The target was a TetR-like C-terminal domain-containing protein from an uncultured Subdoligranulum species.

Target sequence: MDFLEENQGMVRTILNSNGKTVVLGVLNEQLEWDMKQHFRTAAQAGANPRQDPELLAVLYSGAVINCAQWWLTRGSRMTKEQVVDQFALLVQRL

Starting minibinder sequence: SSSSLPRVLIAYFAFIVAFVAEPAIEALRESGDGDFDELARRMRRSLDRARERWRERYGDDPDVEAAFRRFLRALDKIARKLKKLAESQ

All structures and outcomes were computed: prediction, not an assay, decided each verdict.

## Candidate 1: position 57

With lysine in place of the binder's Arg57, the target was predicted to be held about equally tightly. Both side chains formed a salt bridge from helix 3 to target Asp85, which suggested that either positive group could serve. The starting design remained the incumbent.

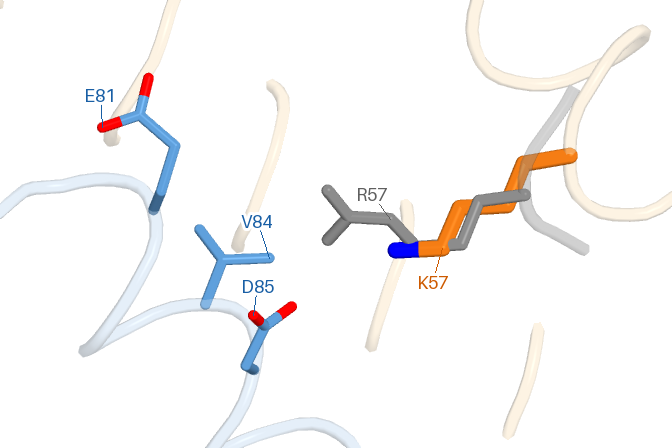
Lysine (orange) in place of binder Arg57 (gray), with target Glu81, Val84 and Asp85 (blue). These views use one predicted model apiece and draw its polar contacts as dashes; the discussion ignores those that don't recur across predictions.

## Candidate 2: position 82

With tyrosine in place of the binder's Leu82, binding was expected to be poorer. From helix 4, leucine had rested against target Ile14, Gly19 and Val22. The mutant could not be placed reliably, perhaps because a bulky, hydroxyl-bearing ring did not suit that nonpolar patch. Leucine stayed.

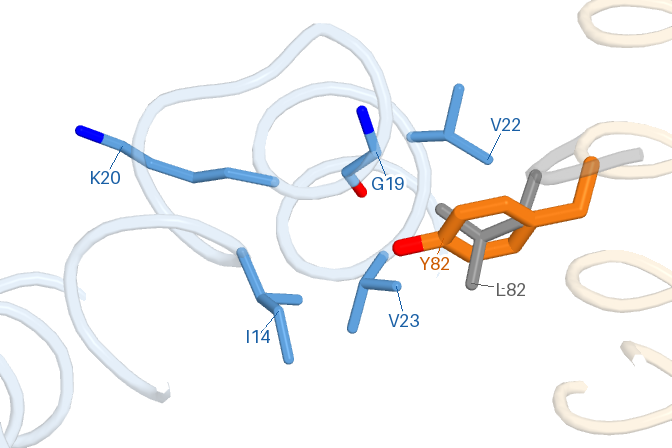
Tyrosine in place of binder Leu82, with target Ile14, Gly19 and Val22.

## Candidate 3: position 32

Leucine in place of the binder's Gly32 had essentially no predicted effect on binding. Neither residue made a lasting contact with the target from this loop, so the added hydrocarbon apparently found nothing to cover. Glycine was retained.

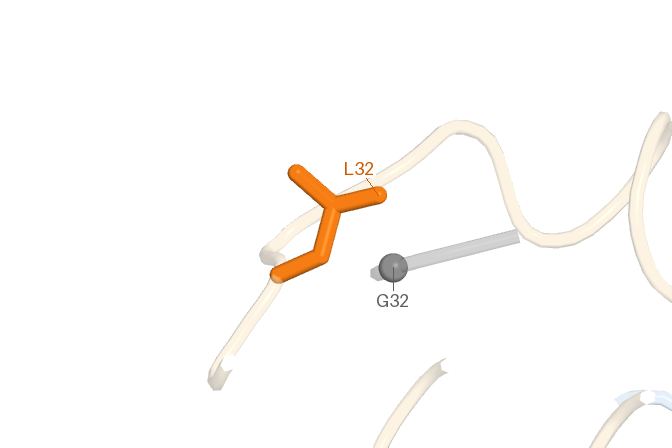
Leucine in place of binder Gly32, with the old binder laid onto the new pose and no target residue close enough to draw.

## Candidate 4: positions 12, 16 and 71

After the binder received alanine in place of Tyr12, valine in place of Ile16 and methionine in place of Phe71, its computed affinity was lower. Tyr12 had touched target Leu31 and hydrogen-bonded to Asp34, while the other two had covered target Leu27. No dependable pose emerged. Shrinking all three may have removed too much packing, but none could be blamed individually, and the set was dropped.

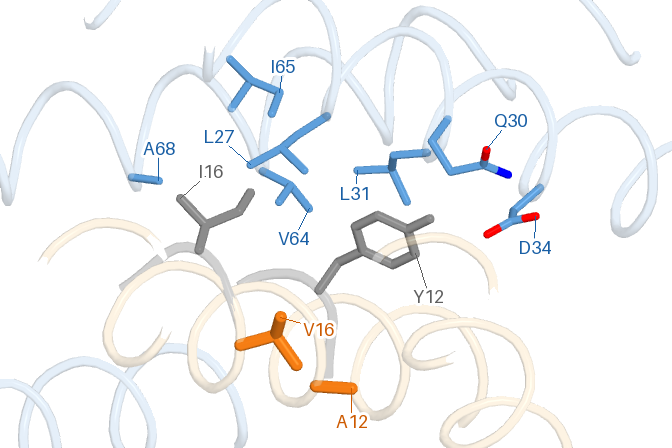
Valine in place of binder Ile16 and alanine in place of Tyr12, laid onto the earlier pose, with target Leu27, Leu31 and Asp34.

## Candidate 5: position 70

A binder with leucine in place of Arg70 was predicted to hold the target about as tightly as before. Arginine had lain along target Gln30 and Trp33 and paired with Asp34. In a shifted pose, leucine met target Gln30, Leu31 and Asp34, so new nonpolar contact may have offset the lost salt bridge. The incumbent stood.

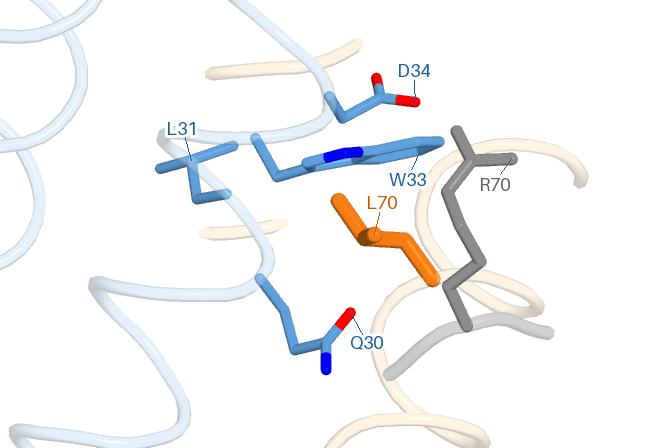
Leucine in place of binder Arg70, with target Gln30, Leu31, Trp33 and Asp34.

## Candidate 6: position 10

With tryptophan in place of the binder's Ile10, binding was expected to be comparable. From helix 1, isoleucine had contacted target Ala88 and Val91. Tryptophan kept Ala88 but traded Val91 for target Val84, hydrogen-bonding to its backbone. The exchange appeared to be an even one and was not adopted.

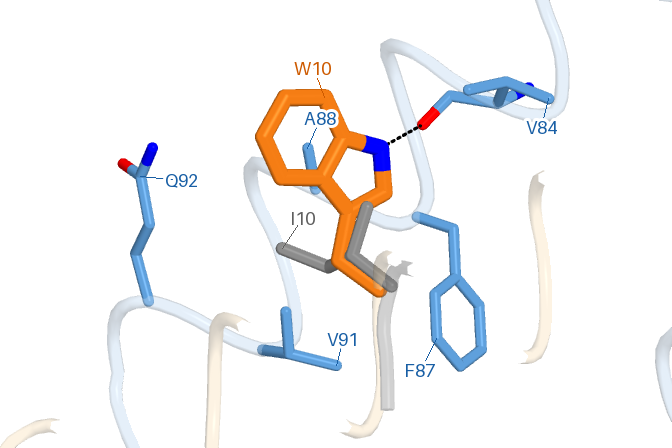
Tryptophan in place of binder Ile10, with target Val84, Ala88 and Val91.

## Candidate 7: positions 17, 70 and 77

In the binder, proline in place of Val17, phenylalanine in place of Arg70 and glutamate in place of Lys77 had an unfavorable predicted effect on binding. The original residues had, respectively, touched target Trp71 and Lys80, paired with Asp34 and paired with Glu29. The mutant's placement was uncertain. Proline may have distorted helix 1, and glutamate may have repelled target Glu29, but these causes were not separated. The candidate was discarded.

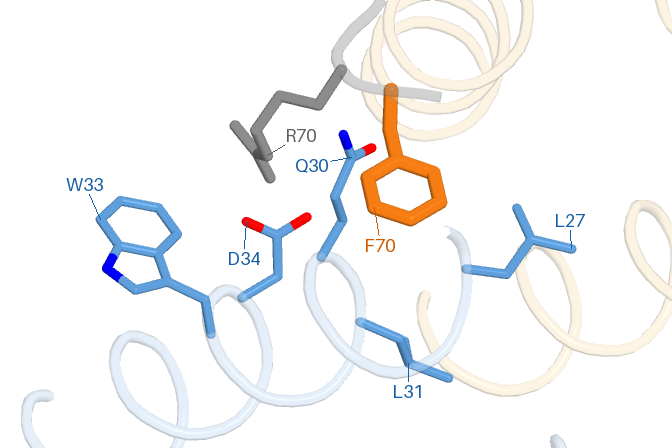
Phenylalanine in place of binder Arg70, with target Gln30, Trp33 and Asp34.

## Candidate 8: positions 13 and 77

After the binder received arginine in place of Phe13 and valine in place of Lys77, its modelled affinity was about the same. Phenylalanine had occupied a hydrophobic patch formed by target Val64, Cys67, Ala68, Val83, Val84 and Phe87. Arginine instead hydrogen-bonded to target His38, while valine kept target Val26 without the bridge to Glu29. Because the binder took a different pose, the tie was no evidence that the patch accepted a charge. Neither mutation was kept.

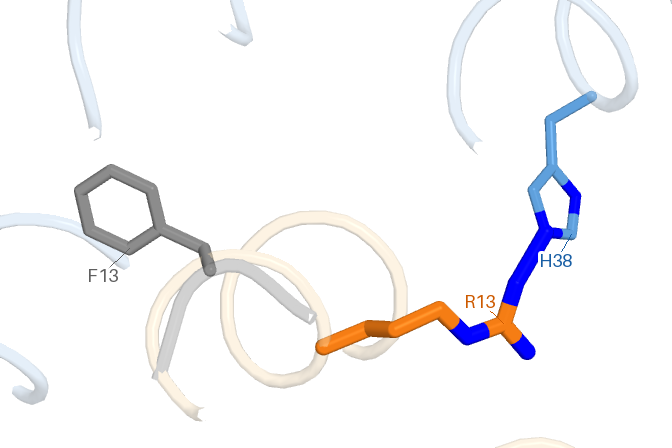
Arginine in place of binder Phe13, with target His38 and the old binder laid onto the new pose.

## Candidate 9: position 21

With serine in place of the binder's Ala21, the target was predicted to be held more tightly. Both residues touched target Trp71 from the end of helix 1, and the hydroxyl made no evident hydrogen bond to the target. Elsewhere, binder Leu82 gained target Thr13 and binder Val8 lost target Met35. The contacts left the gain unexplained, but this candidate became the incumbent.

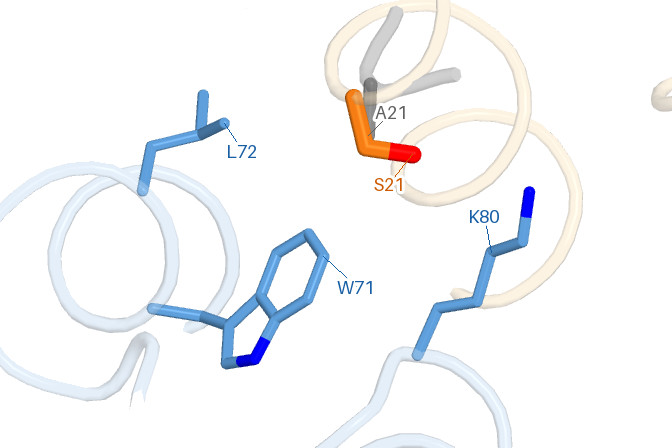
Serine in place of binder Ala21, with target Trp71, Leu72 and Lys80.

## Candidate 10: position 12

With serine in place of the binder's Tyr12, binding was expected to be comparable. The pose shifted, and serine still touched target Leu31 but lacked tyrosine's hydrogen bond to Asp34. The ring and its bond therefore seemed dispensable, although the incumbent remained unchanged.

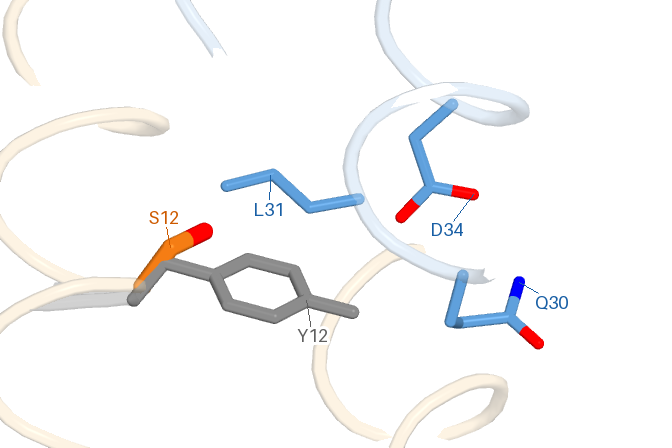
Serine in place of binder Tyr12, with target Gln30, Leu31 and Asp34.

## Candidate 11: positions 13, 21 and 76

Tyrosine in place of the binder's Phe13, aspartate in place of Ser21 and lysine in place of Asp76 together had an unfavorable computed effect on binding. Tyrosine kept the hydrophobic patch and added a hydrogen bond to the backbone of target Cys67. Aspartate lost target Trp71 and only grazed Asn7 and Lys80, while lysine gave up a faint contact with target Phe3. Burying a hydroxyl or placing a charge near Trp71 may have been costly. All three were set aside.

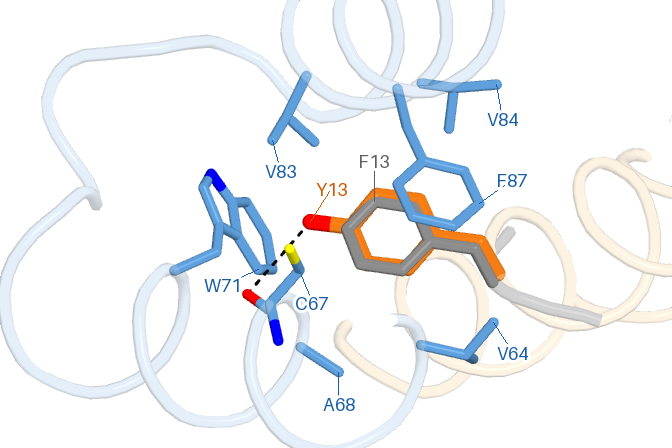
Tyrosine in place of binder Phe13, with target Val64, Cys67 and Phe87.

## Candidate 12: positions 17 and 36

After the binder received isoleucine in place of Val17 and tyrosine in place of Phe36, its predicted affinity was about the same. Isoleucine added target Ala68 to valine's contacts with Trp71, Lys80, Val83 and Val84. In helix 3, either ring lay against target Gln8, Val11 and Arg12. These conservative mutations largely preserved the packing and were not carried forward.

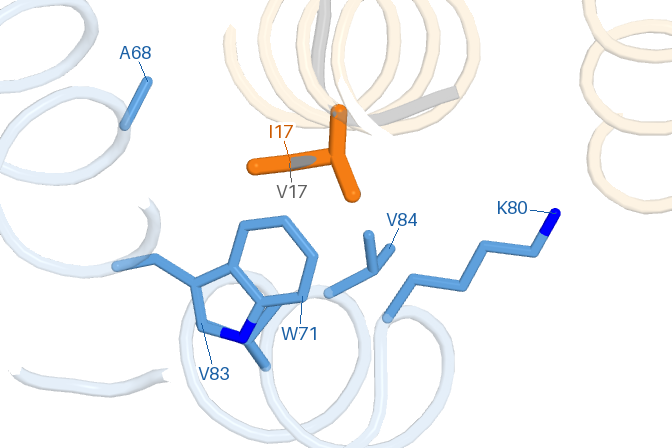
Isoleucine in place of binder Val17, with target Ala68, Trp71 and Lys80.

## Candidate 13: positions 6, 13 and 20

A binder with lysine in place of Pro6, leucine in place of Phe13 and isoleucine in place of Val20 was predicted to hold the target more tightly. Proline had scarcely reached target Val91, whereas lysine lay against Val91 and Leu94 and hydrogen-bonded to the backbones of Gln92 and Leu94. Leucine kept the target's hydrophobic patch except Val83, and isoleucine preserved contact with target Leu72. Lysine's long stem and polar tip offered a plausible explanation, though it was never tested alone. This became the incumbent.

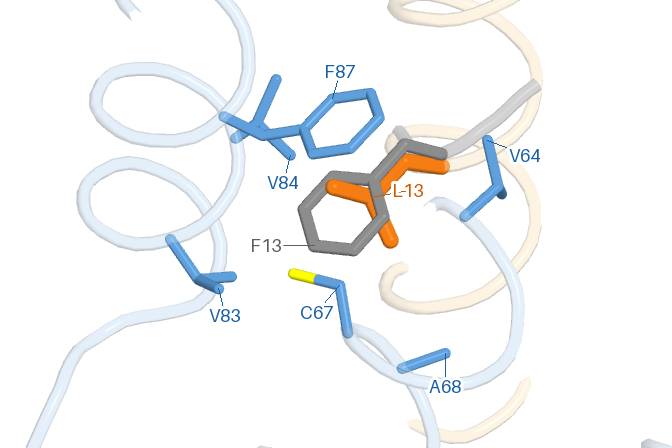
Leucine in place of binder Phe13, with target Val64, Cys67, Ala68 and Phe87.

## Candidate 14: position 71

With lysine in place of the binder's Phe71, binding was expected to be far poorer. Phenylalanine had covered target Leu27, whereas lysine merely brushed Gln30. The pose shifted, and binder Phe36 lost target Gln8, Val11 and Arg12. Introducing a charge into nonpolar surroundings probably disturbed the packing, and the mutation was rejected.

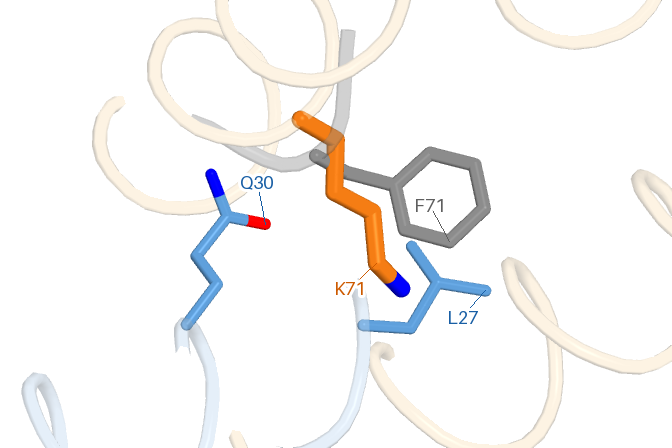
Lysine in place of binder Phe71, with target Leu27 and Gln30.

## Candidate 15: position 75

Tyrosine in place of the binder's Leu75 had an unfavorable predicted effect on binding. Leucine had reached target Phe3 from helix 4, but tyrosine found no stable partner on the target. The binder shifted, its Leu28 losing target Leu15 and its Phe36 losing target Gln8 and Val11. The larger ring may not have fitted the earlier arrangement. Leucine was retained.

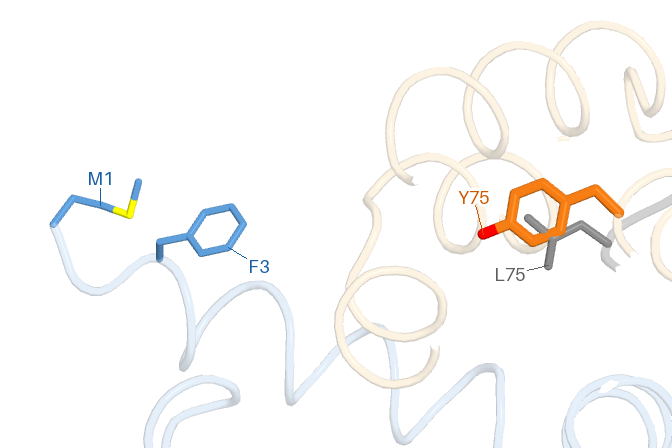
Tyrosine in place of binder Leu75, with target Met1 and Phe3.

## Candidate 16: positions 5, 26 and 38

After the binder received methionine in place of Leu5, aspartate in place of Glu26 and arginine in place of Glu38, its computed affinity was about the same. Methionine, similarly hydrophobic, reproduced leucine's contacts with target Met35, His38, Phe39 and Tyr60. The other two positions had no persistent target contact before or after. The incumbent stood.

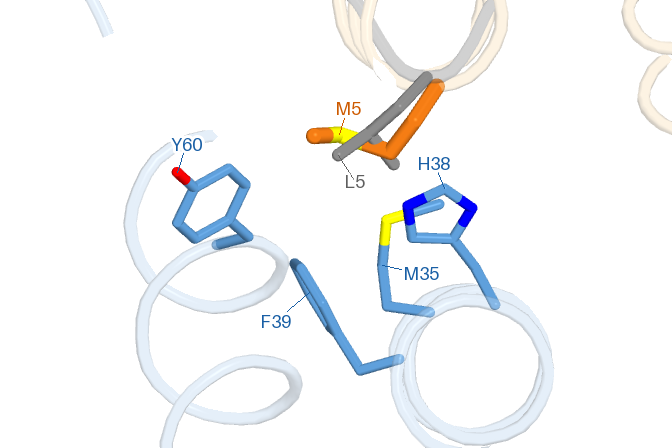
Methionine in place of binder Leu5, with target Met35, His38, Phe39 and Tyr60.

## Candidate 17: positions 5, 12 and 17

With methionine in place of the binder's Leu5, serine in place of Tyr12 and leucine in place of Val17, the target was predicted to be held more tightly. Methionine lost target Met35, serine kept Leu31, and leucine added target Ala68 and Val83 to Trp71 and Lys80. As the pose shifted, binder Ile20 gained target Leu24 and Ala68. The first two mutations had appeared in neutral candidates, which pointed to leucine's longer reach, though the differing backgrounds left a joint effect possible. All three passed into the incumbent.

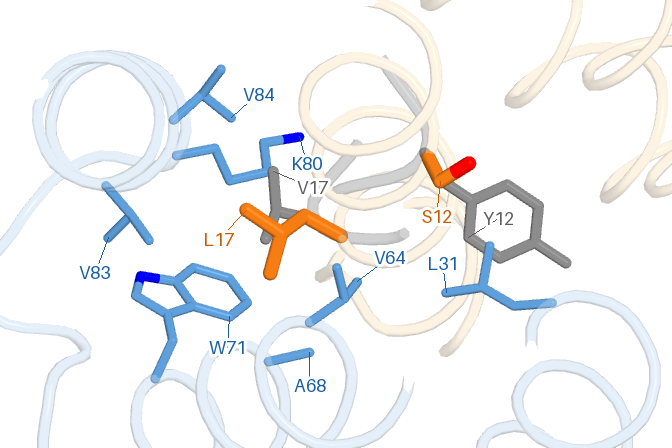
Leucine in place of binder Val17 and serine in place of Tyr12, with target Leu31, Ala68, Trp71 and Val83.

## Candidate 18: positions 19 and 71

With leucine in place of the binder's Phe19 and alanine in place of Phe71, binding was expected to be better. Both rings had leaned on target Leu27. Leucine kept that contact, alanine made no consistent one, and binder Ile20 gained target Val23. Less bulk around Leu27 may have let helix 1 settle more comfortably, although neither mutation was isolated. The pair was carried forward.

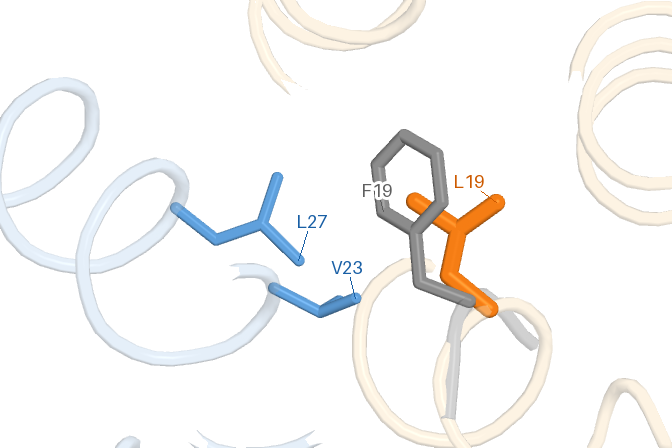
Leucine in place of binder Phe19, with target Val23 and Leu27.

## Candidate 19: positions 9 and 82

Isoleucine in place of the binder's Leu9 and glutamate in place of Leu82 had a strongly unfavorable predicted effect on binding. Isoleucine kept target Met35 and Tyr60 but exchanged Val64 for Phe87 and Val91, while binder Lys6 lost target Leu94. Glutamate only skimmed target Gly19 and Val22, where leucine had nestled. A charge on that nonpolar surface was a likely cost, though altered branching at position 9 may also have mattered. Both were rejected.

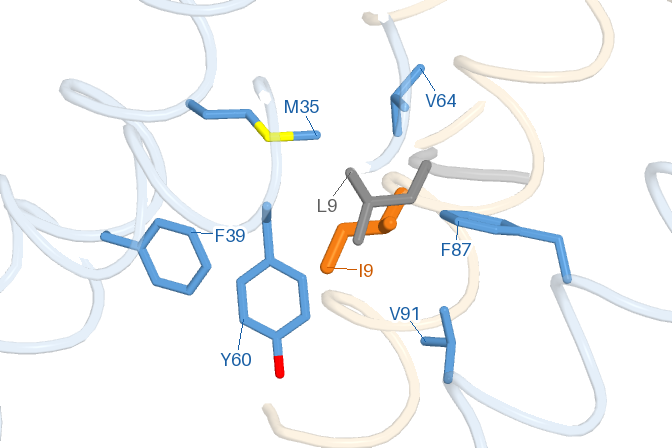
Isoleucine in place of binder Leu9, with target Met35, Tyr60, Val64, Phe87 and Val91.

## The resulting design

Candidate 18 was the best overall and was predicted to bind far better than the start, with a confidently modelled interface. It carried Met5, Lys6, Ser12, Leu13, Leu17, Leu19, Ile20, Ser21 and Ala71.

Final sequence: SSSSMKRVLIASLAFILALISEPAIEALRESGDGDFDELARRMRRSLDRARERWRERYGDDPDVEAAFRRALRALDKIARKLKKLAESQ

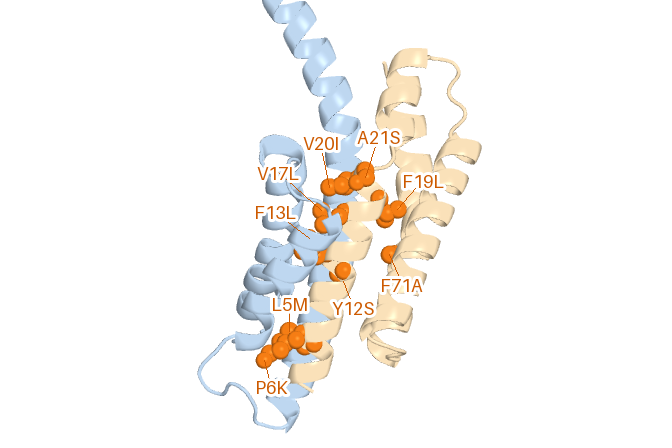
The final complex, with the target pale blue, the binder pale orange and side chains that differ from the start as orange spheres.

The predictions favored a largely aliphatic face on binder helix 1. Methionine or leucine at position 5 and leucine at 9 covered target Met35 and Tyr60, while leucines at 13 and 17 and isoleucine at 20 spanned the target surface around Val64, Ala68, Trp71 and Phe87. Lysine at 6 reached the target's C-terminal backbone. Serine at 21 was the only gain isolated by a single mutation. Serine sufficed at 12, and leucine at 19 was favored together with alanine at 71.

On helix 4, the favored design kept nonpolar Ile78 and Leu82 against the target stretch from Gly19 to Leu27. Binder Arg57, Arg70 and Lys77 paired with target Asp85, Asp34 and Glu29, respectively, although the bridge from position 70 appeared replaceable. The predictions disfavored lysine at binder position 71 and tyrosine at 75 or 82, as well as combinations containing proline at 17, aspartate at 21 or glutamate at 82. Overall, they favored well-fitted hydrocarbon over sheer bulk, with charged groups kept off the target's nonpolar patches.